# Tuning a minibinder against a DUF3575 protein

The surface this binder covers is a broad, mostly hydrophobic stretch of β-strands and neighboring loops, rich in aromatic side chains, with acidic residues along its margin. It belongs to a DUF3575 domain-containing protein from Bacteroidota. The binder is a 65-residue minibinder with two helices joined by a loop.

Target sequence: MKSLITLASLLVTFAVQSQTYLHGEMGWPSLMGFEIEHFTQEDLSVHVNVGLVHVGLGVRKTLPSIAVPNSLLLSEVIANWYLDASTGLAGLVDVGGGSVTSLALGKRLDAGLFMVSAQFGLGWHDWMLASIRGSDQPSTREQFPWFTGQLKLGLRL

Starting binder: SFFVSFTRSFFIFSYEFQDKIDDGGGSPEERRRRRRFRLKFVLKTIDYASKVESSLFDFFFSFFS

The predicted pose of the binder on its target:
Amino acid sequence: MKSLITLASLLVTFAVQSQTYLHGEMGWPSLMGFEIEHFTQEDLSVHVNVGLVHVGLGVRKTLPSIAVPNSLLLSEVIANWYLDASTGLAGLVDVGGGSVTSLALGKRLDAGLFMVSAQFGLGWHDWMLASIRGSDQPSTREQFPWFTGQLKLGLRL
Amino acid sequence: SFFVSFTRSFFIFSYEFQDKIDDGGGSPEERRRRRRFRLKFVLKTIDYASKVESSLFDFFFSFFS
């Protein structure tokens, strides 16, 4: 009985003190999807993504910034940048599918109730490509780089 | 639509960049195959995004009409 109460108290305390966001996202590799982002430290988060063509997970590190006195605009330009390292699976019918492992640079804009984010990076795709119907070419495994990019709208839970 | 336009712009940009940096390694057949794949990837992704957007709008309008 005490172990269950202790576990429940830890879970409630963790949930109350955690900063967790639900993001809707569009772009590549998710196309259209959702992300749950959980900050384990003030400048470090983990995330899980589920999209129309993608599932993945990753980590984000908020980059240090320097506030510029007497310039709100310049402070916003250099604030809340992050580095994202992620991996997952993606695929499209008639194209192929496999893993996508990426590094991206992103920026957050905190608007109180909402968070808006954008990130851009490069993904290493290790895919099985679909064969061409009516061709003598078999399915092939290819590794190729391709840009990733996402726009996100988040809600703090 | 913004979703389709964003996806199209992003994938066309990625294609142009990838085509520019392709050093032509391998045989001429391999280079042509890589370019064909990149074109297929771009076109199929844009097509899928358009179909998804149309399906979501049809569902939404059916719900409200």
């Amino acid at each position: 009985m005490k172990s269950l109460i202790t576990l429940a108290s830890l879970l409630v305390t963790f949930a109350v003190q955690s900063q967790t966001y639900l993001h809707g996202e569009m772009g590549w590799p998710s196309l259209m999807g959702f992300e749950i982002e959980h900050f384990t430290q003030e400048d470090l988060s983990v995330h899980v993504n589920v999209g129309l063509v993608h599932v993945g997970l990753g980590v984000r590190k908020t980059l240090p910034s320097i506030a510029v006195p007497n310039s709100l605009l310049l402070s916003e330009v250099i604030a809340n940048w992050y580095l994202d390292a992620s991996t997952g699976l993606a695929g499209l019918v008639d194209v192929g599918g496999g893993s996508v492992t990426s590094l991206a640079l992103g920026k957050r804009l905190d608007a109180g109730l909402f968070m808006v984010s954008a990130q851009f990076g490069l993904g290493w795709h290790d895919w099985m490509l679909a064969s061409i119907r009516g061709s003598d070419q078999p399915s092939t495994r290819e590794q190729f780089p391709w840009f990733t990019g996402q726009l996100k709208l988040g809600l703090r839970l | 639509s913004f979703f389709v336009s964003f996806t199209r712009s992003f994938f066309i940009f990625s294609y142009e960049f990838q085509d520019k940096i392709d050093d032509g390694g391998g045989s001429p057949e391999e280079r042509r195959r890589r370019r064909r794949f990149r074109l297929k990837f771009v076109l199929k992704t844009i097509d899928y995004a358009s179909k998804v957007e149309s399906s979501l709008f049809d569902f939404f309008f059916s719900f409200f009409s």

The binder's first helix lays a row of phenylalanines across the target, from M26 and L151 to W146 and F147. Its second helix covers target residues including L92, V95 and F144, and forms salt bridges with D94 and E142.

Every structure and outcome here is a computational prediction, with no assay behind it. Each step mutates the template, meaning the best design so far, and is compared with it.

## Step 1: F11->W

Binder F11, in the first helix, rests against target W28 and W146. Would F11->W leave binding unaffected?

Result: No, predicted binding drops sharply, and the template stays.

The model cannot place this variant on the target with confidence, so there are no new contacts to read. Tryptophan may simply be too bulky for the space beside the target's own tryptophans.

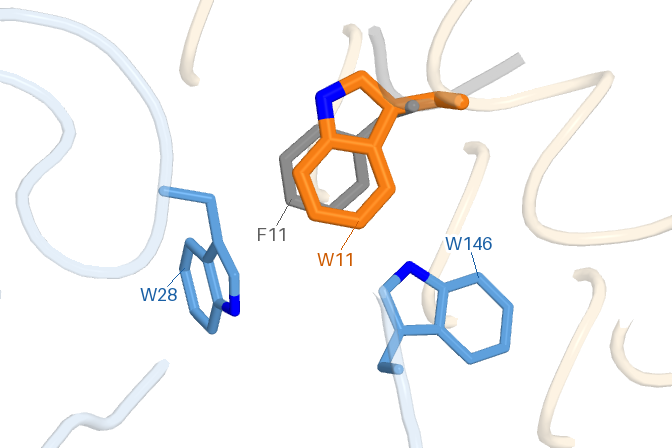
F11->W near target W28 and W146, with the old side chain in gray, the new one in orange and target residues in blue. Throughout, dashed lines are the polar contacts of just the one model drawn; the text counts only contacts that most of the models share.

## Step 2: T7->V

Binder T7, also in the first helix, only grazes target L31. What impact does T7->V have on binding strength?

Result: Predicted strength increases, and V7 enters the template.

Valine settles against L31. It has nearly the shape of threonine, with a methyl in place of the hydroxyl, which probably makes it a better neighbor for leucine.

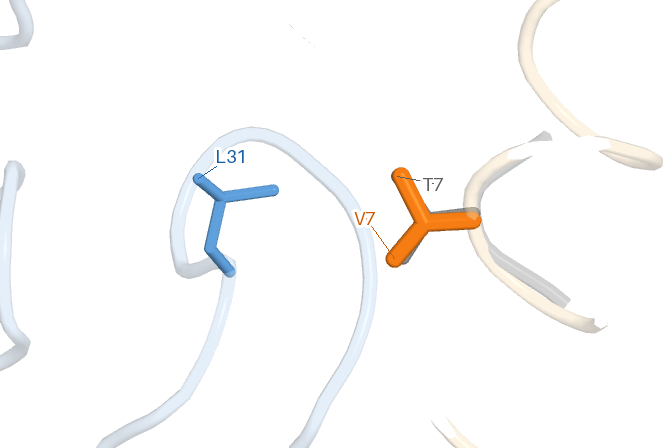
T7->V beside target L31.

## Step 3: R33->T

Binder R33, in the second helix, forms a salt bridge with target E142. How would a binder carrying R33->T fare?

Result: Likely on par with the template, which keeps R33.

Threonine makes no lasting contact with the target. The salt bridge seems to add little, as is common when charged groups can interact with water instead.

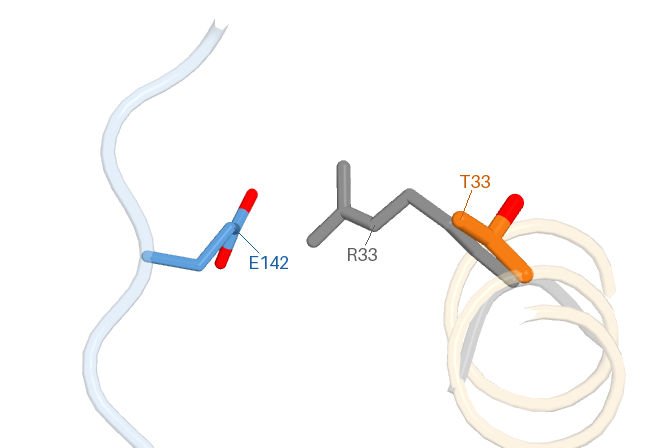
R33->T with target E142.

## Step 4: F3->Y

Near the start of the first helix, binder F3 lies against target M26, L31 and M32. What does F3->Y do to binding?

Result: It leaves predicted binding about the same and is not kept.

Tyrosine stays against M26 and M32 and hydrogen-bonds to the backbone of L31. That bond may only repay the cost of taking the hydroxyl out of water.

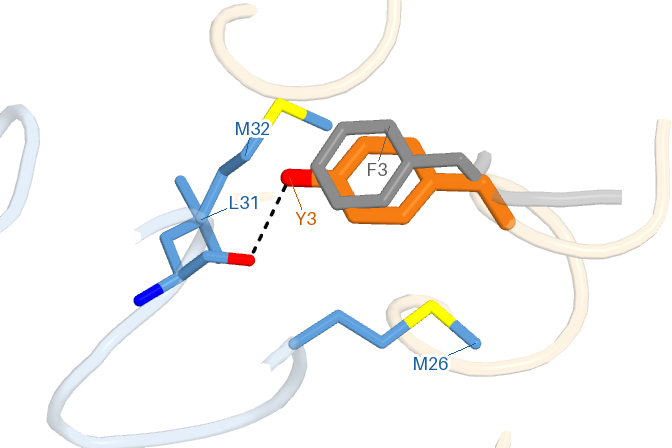
F3->Y among target M26, L31 and M32.

## Step 5: S14->I / F17->Y / Y48->V

In the first helix, binder S14 touches target W146 and F147, and binder F17 leans on F147. In the second, binder Y48 covers target L31, V53 and L92. Is this triple mutant worth pursuing?

Result: No, it is predicted to bind far worse, and the template stands.

No reliable bound arrangement emerges. Valine could leave a gap where the tyrosine ring was, or isoleucine could crowd W146 and F147, but the blame cannot be assigned to any one mutation.

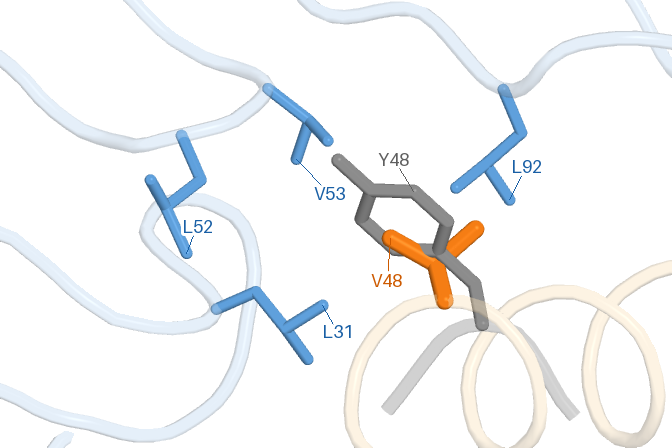
Y48->V with target L31, L52, V53 and L92.

## Step 6: V7->I

Binder V7 sits against target L31. Is it true that V7->I would make no difference to binding?

Result: Yes, predicted binding is essentially unaffected, so V7 stays.

Isoleucine keeps the L31 contact and also reaches target G27. A nonpolar side chain against L31 appears to be enough, with no clear reward for extra length.

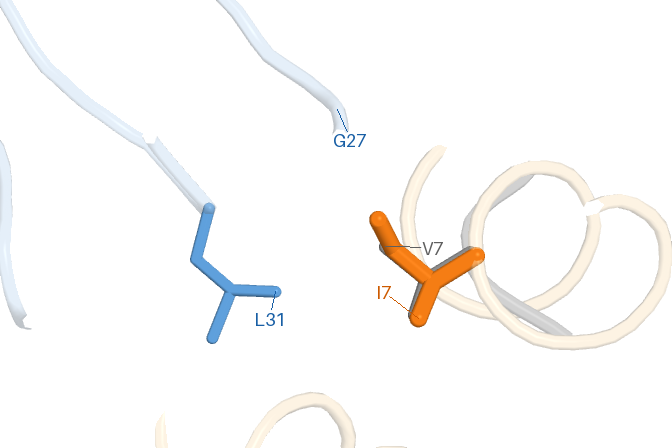
V7->I beside target G27 and L31.

## Step 7: S14->N

Binder S14 lies against target W146 and F147. How does S14->N, on its own, affect binding strength?

Result: Predicted strength increases greatly, and N14 joins the template.

Asparagine keeps both contacts and adds a hydrogen bond to the backbone of F147. Its amide reaches farther than serine's hydroxyl and probably satisfies a backbone group in otherwise greasy surroundings, where such a bond can be especially valuable.

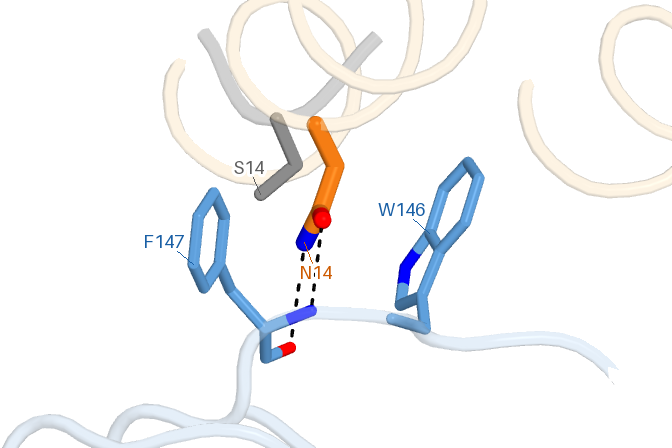
S14->N with target W146 and F147.

## Step 8: F37->Q

Binder F37, in the second helix, nestles against target V95, L129 and F144. How would F37->Q compare with the template?

Result: Likely worse, so F37 stays.

Glutamine touches target L129 and I132 but gives up V95 and F144. Binder F41 also loses F144, while binder Q18 gains a hydrogen bond to the backbone of target P145. That apparently cannot make up for removing a ring from a hydrophobic cluster.

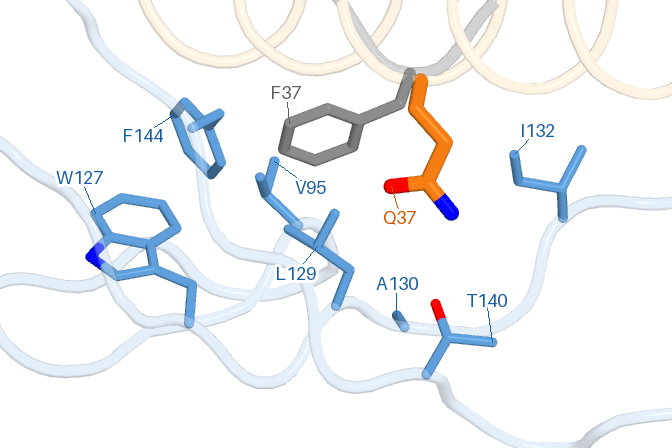
F37->Q amid target V95, W127, L129, A130, I132, T140 and F144.

## Step 9: F3->Y

In the template that now carries N14, binder F3 still meets target M26, L31 and M32. What does F3->Y do here?

Result: Computed binding is about unchanged, and F3 remains.

Tyrosine holds those contacts and bonds to the L31 backbone, while binder F2 loses touch with target M26. Any small gains and losses seem to cancel.

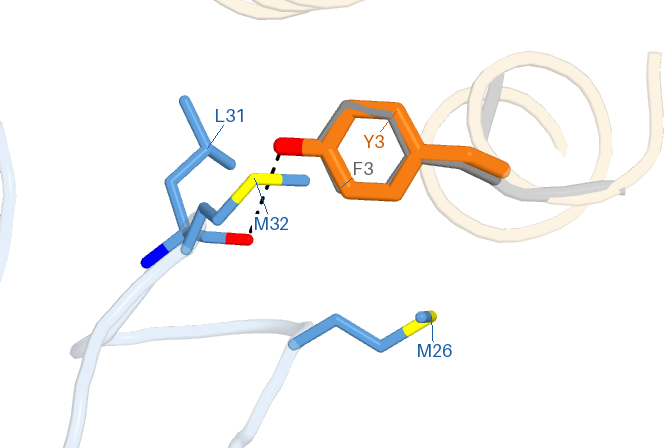
F3->Y against target M26, L31 and M32.

## Step 10: F10->Y / R38->K / Y48->K

Binder F10 is surrounded by target W28, F120, F147, T148 and G149. Binder R38 lies along target W146, and binder Y48 covers target L31, V53 and L92. Is this combination worth pursuing?

Result: No, its predicted binding is far weaker, and none of it is kept.

The model finds no convincing way to seat the binder. A hydroxyl in F10's snug site or a charge on Y48's hydrophobic patch could each be costly. Both sharply weakened triple mutants replace Y48, which is suggestive but does not isolate it.

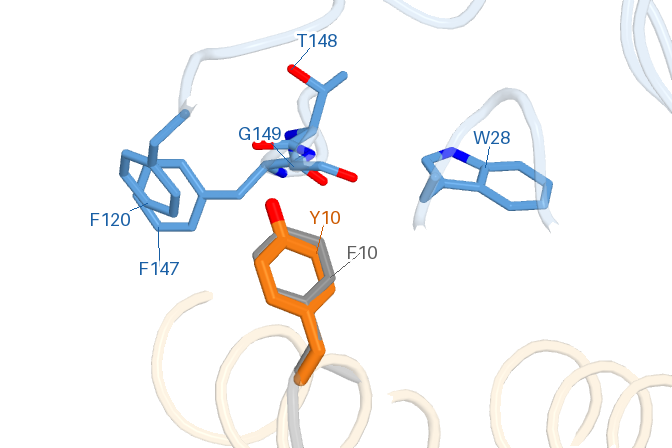
F10->Y with target W28, F120, F147, T148 and G149.

## Step 11: Q18->M / G26->V / V42->T

Binder Q18, in the first helix, touches target P145 and W146. Binder G26, in the loop, has no stable target contact, and binder V42, in the second helix, rests on W146. Would changing all three leave binding unaffected?

Result: No, predicted binding rises, and all three mutations enter the template.

Methionine keeps P145 and W146 and extends to target F147. Binder V26 still has no stable contact, and binder T42 only brushes W146. A flexible, nonpolar methionine among aromatic rings is a plausible source of the gain, but the credit belongs to the set.

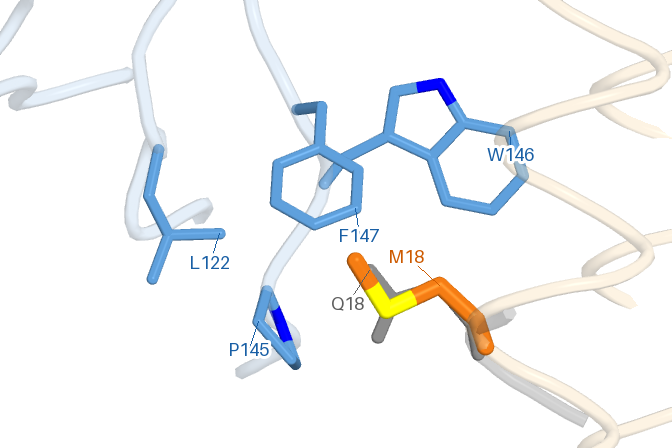
Q18->M near target L122, P145, W146 and F147.

## Step 12: F3->Y

Binder F3 keeps its place against target M26, L31 and M32 in the updated template. What is the impact of F3->Y now?

Result: Predicted strength is essentially unaffected, and the template keeps F3.

Tyrosine retains the contacts and the L31 backbone bond reappears, while binder T45 picks up target L31. Across three templates, this site seems content with either ring.

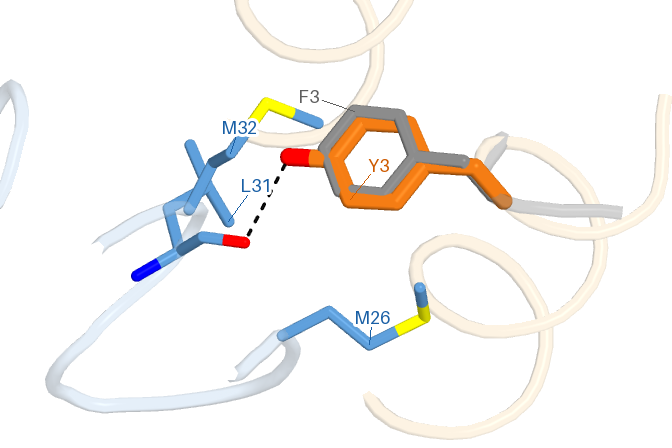
F3->Y next to target M26, L31 and M32.

## Step 13: R31->Y

Binder R31, in the second helix, has no persistent contact with the target. How would the R31->Y variant fare?

Result: Likely level with the template, so it is not adopted.

Tyrosine finds no steady partner either, which probably explains why trading a charge for a ring matters so little.

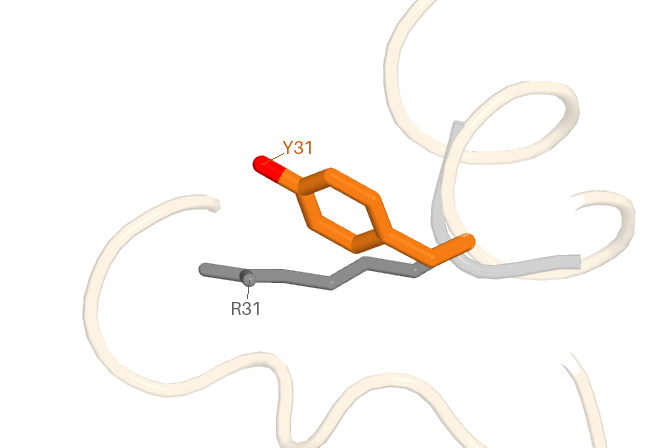
R31->Y, with no target residue close enough to be drawn.

## Step 14: Y15->F

Binder Y15, in the first helix, skims target W146. What does Y15->F do to binding?

Result: It leaves modelled binding about the same, and Y15 stays.

Phenylalanine makes the same glancing contact, suggesting that the hydroxyl neither helps nor hinders.

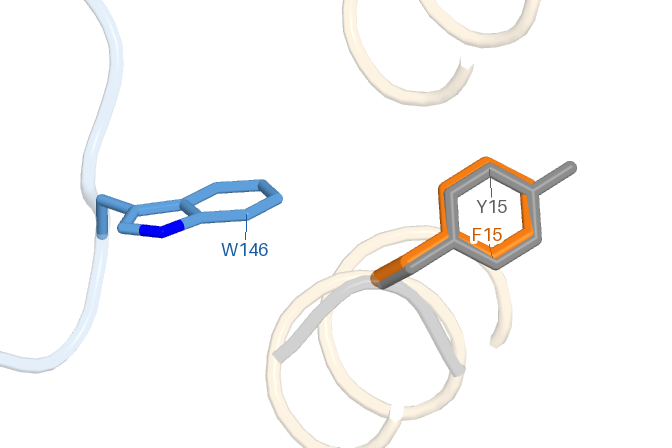
Y15->F near target W146.

## Step 15: F11->K

Binder F11 contacts both W28 and W146 on the target. Is F11->K worth pursuing?

Result: No, it is expected to bind far worse, and F11 stays.

Lysine reaches W28 but loses W146, and binder T45 comes away from target L92. A slender, charged chain probably cannot fill the space as a ring does. Together with the tryptophan result, this points to a site selective for both size and chemistry.

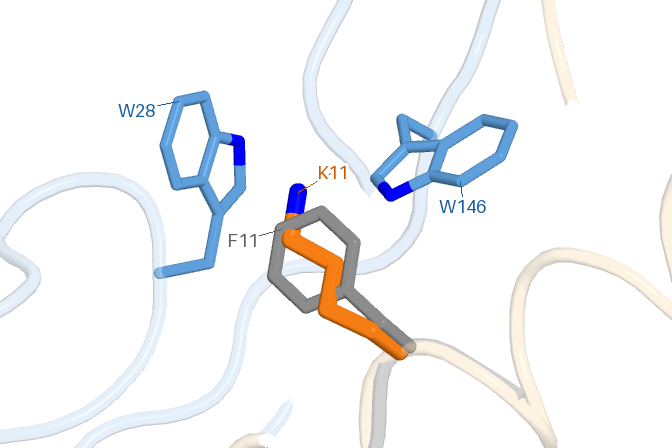
F11->K with target W28 and W146.

## Step 16: F11->Q / Y15->F / R38->Y

Binder F11, Y15 and R38 all border target W146, Y15 only lightly, and F11 also meets target W28. Would this trio of mutations leave binding unaffected?

Result: No, predicted binding drops, and the template is retained.

Binder Q11 touches and hydrogen-bonds to W146 but loses W28. Binder F15 still skims W146, and binder Y38 lies against both W146 and target F144. Elsewhere, binder R34 gains a salt bridge with target E142, and binder T45 trades target L92 for W28. Since Y15->F was neutral alone and other replacements of F11 fared badly, the lost ring is the leading suspect, though R38->Y may contribute.

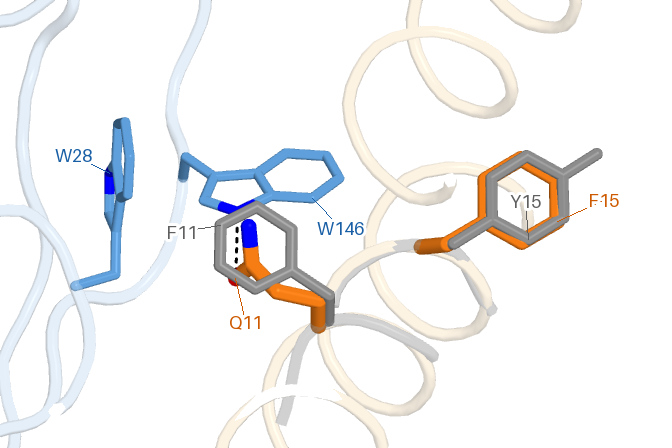
F11->Q / Y15->F with target W28 and W146.

## The final design

The best design comes from step 11 and carries T7->V / S14->N / Q18->M / G26->V / V42->T. It is predicted to bind far better than the starting binder, with a confidently modelled interface.

Final binder: SFFVSFVRSFFIFNYEFMDKIDDGGVSPEERRRRRRFRLKFTLKTIDYASKVESSLFDFFFSFFS

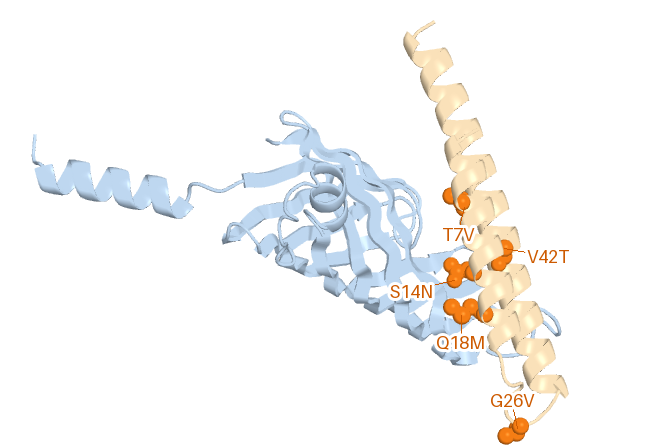
The final complex, with the target in pale blue, the binder in pale orange and side chains that differ from the start as orange spheres.

## What this target wants

The predictions favor a hydrophobic face with a well-placed polar contact. On the binder, that means phenylalanine at 11 against target W28 and W146, phenylalanine at 37 against target V95, L129 and F144, and valine or isoleucine at 7 against target L31. Asparagine at 14, bonded to the target's F147 backbone, gives the largest gain traceable to one mutation. Methionine at 18 is favored as part of its set.

Binder F10, F41 and Y48 also make extensive modelled contacts, and look worth keeping, although none was mutated alone. Binder positions 3 and 15 accept either phenylalanine or tyrosine, and the arginines at 31 and 33 can each be exchanged with little predicted effect.

The predictions disfavor a larger ring or a charge at binder position 11, and polar replacements for the rings at 11 and 37. They also caution against assuming that every new contact helps: added hydrogen bonds and salt bridges turn up in neutral and weaker variants too.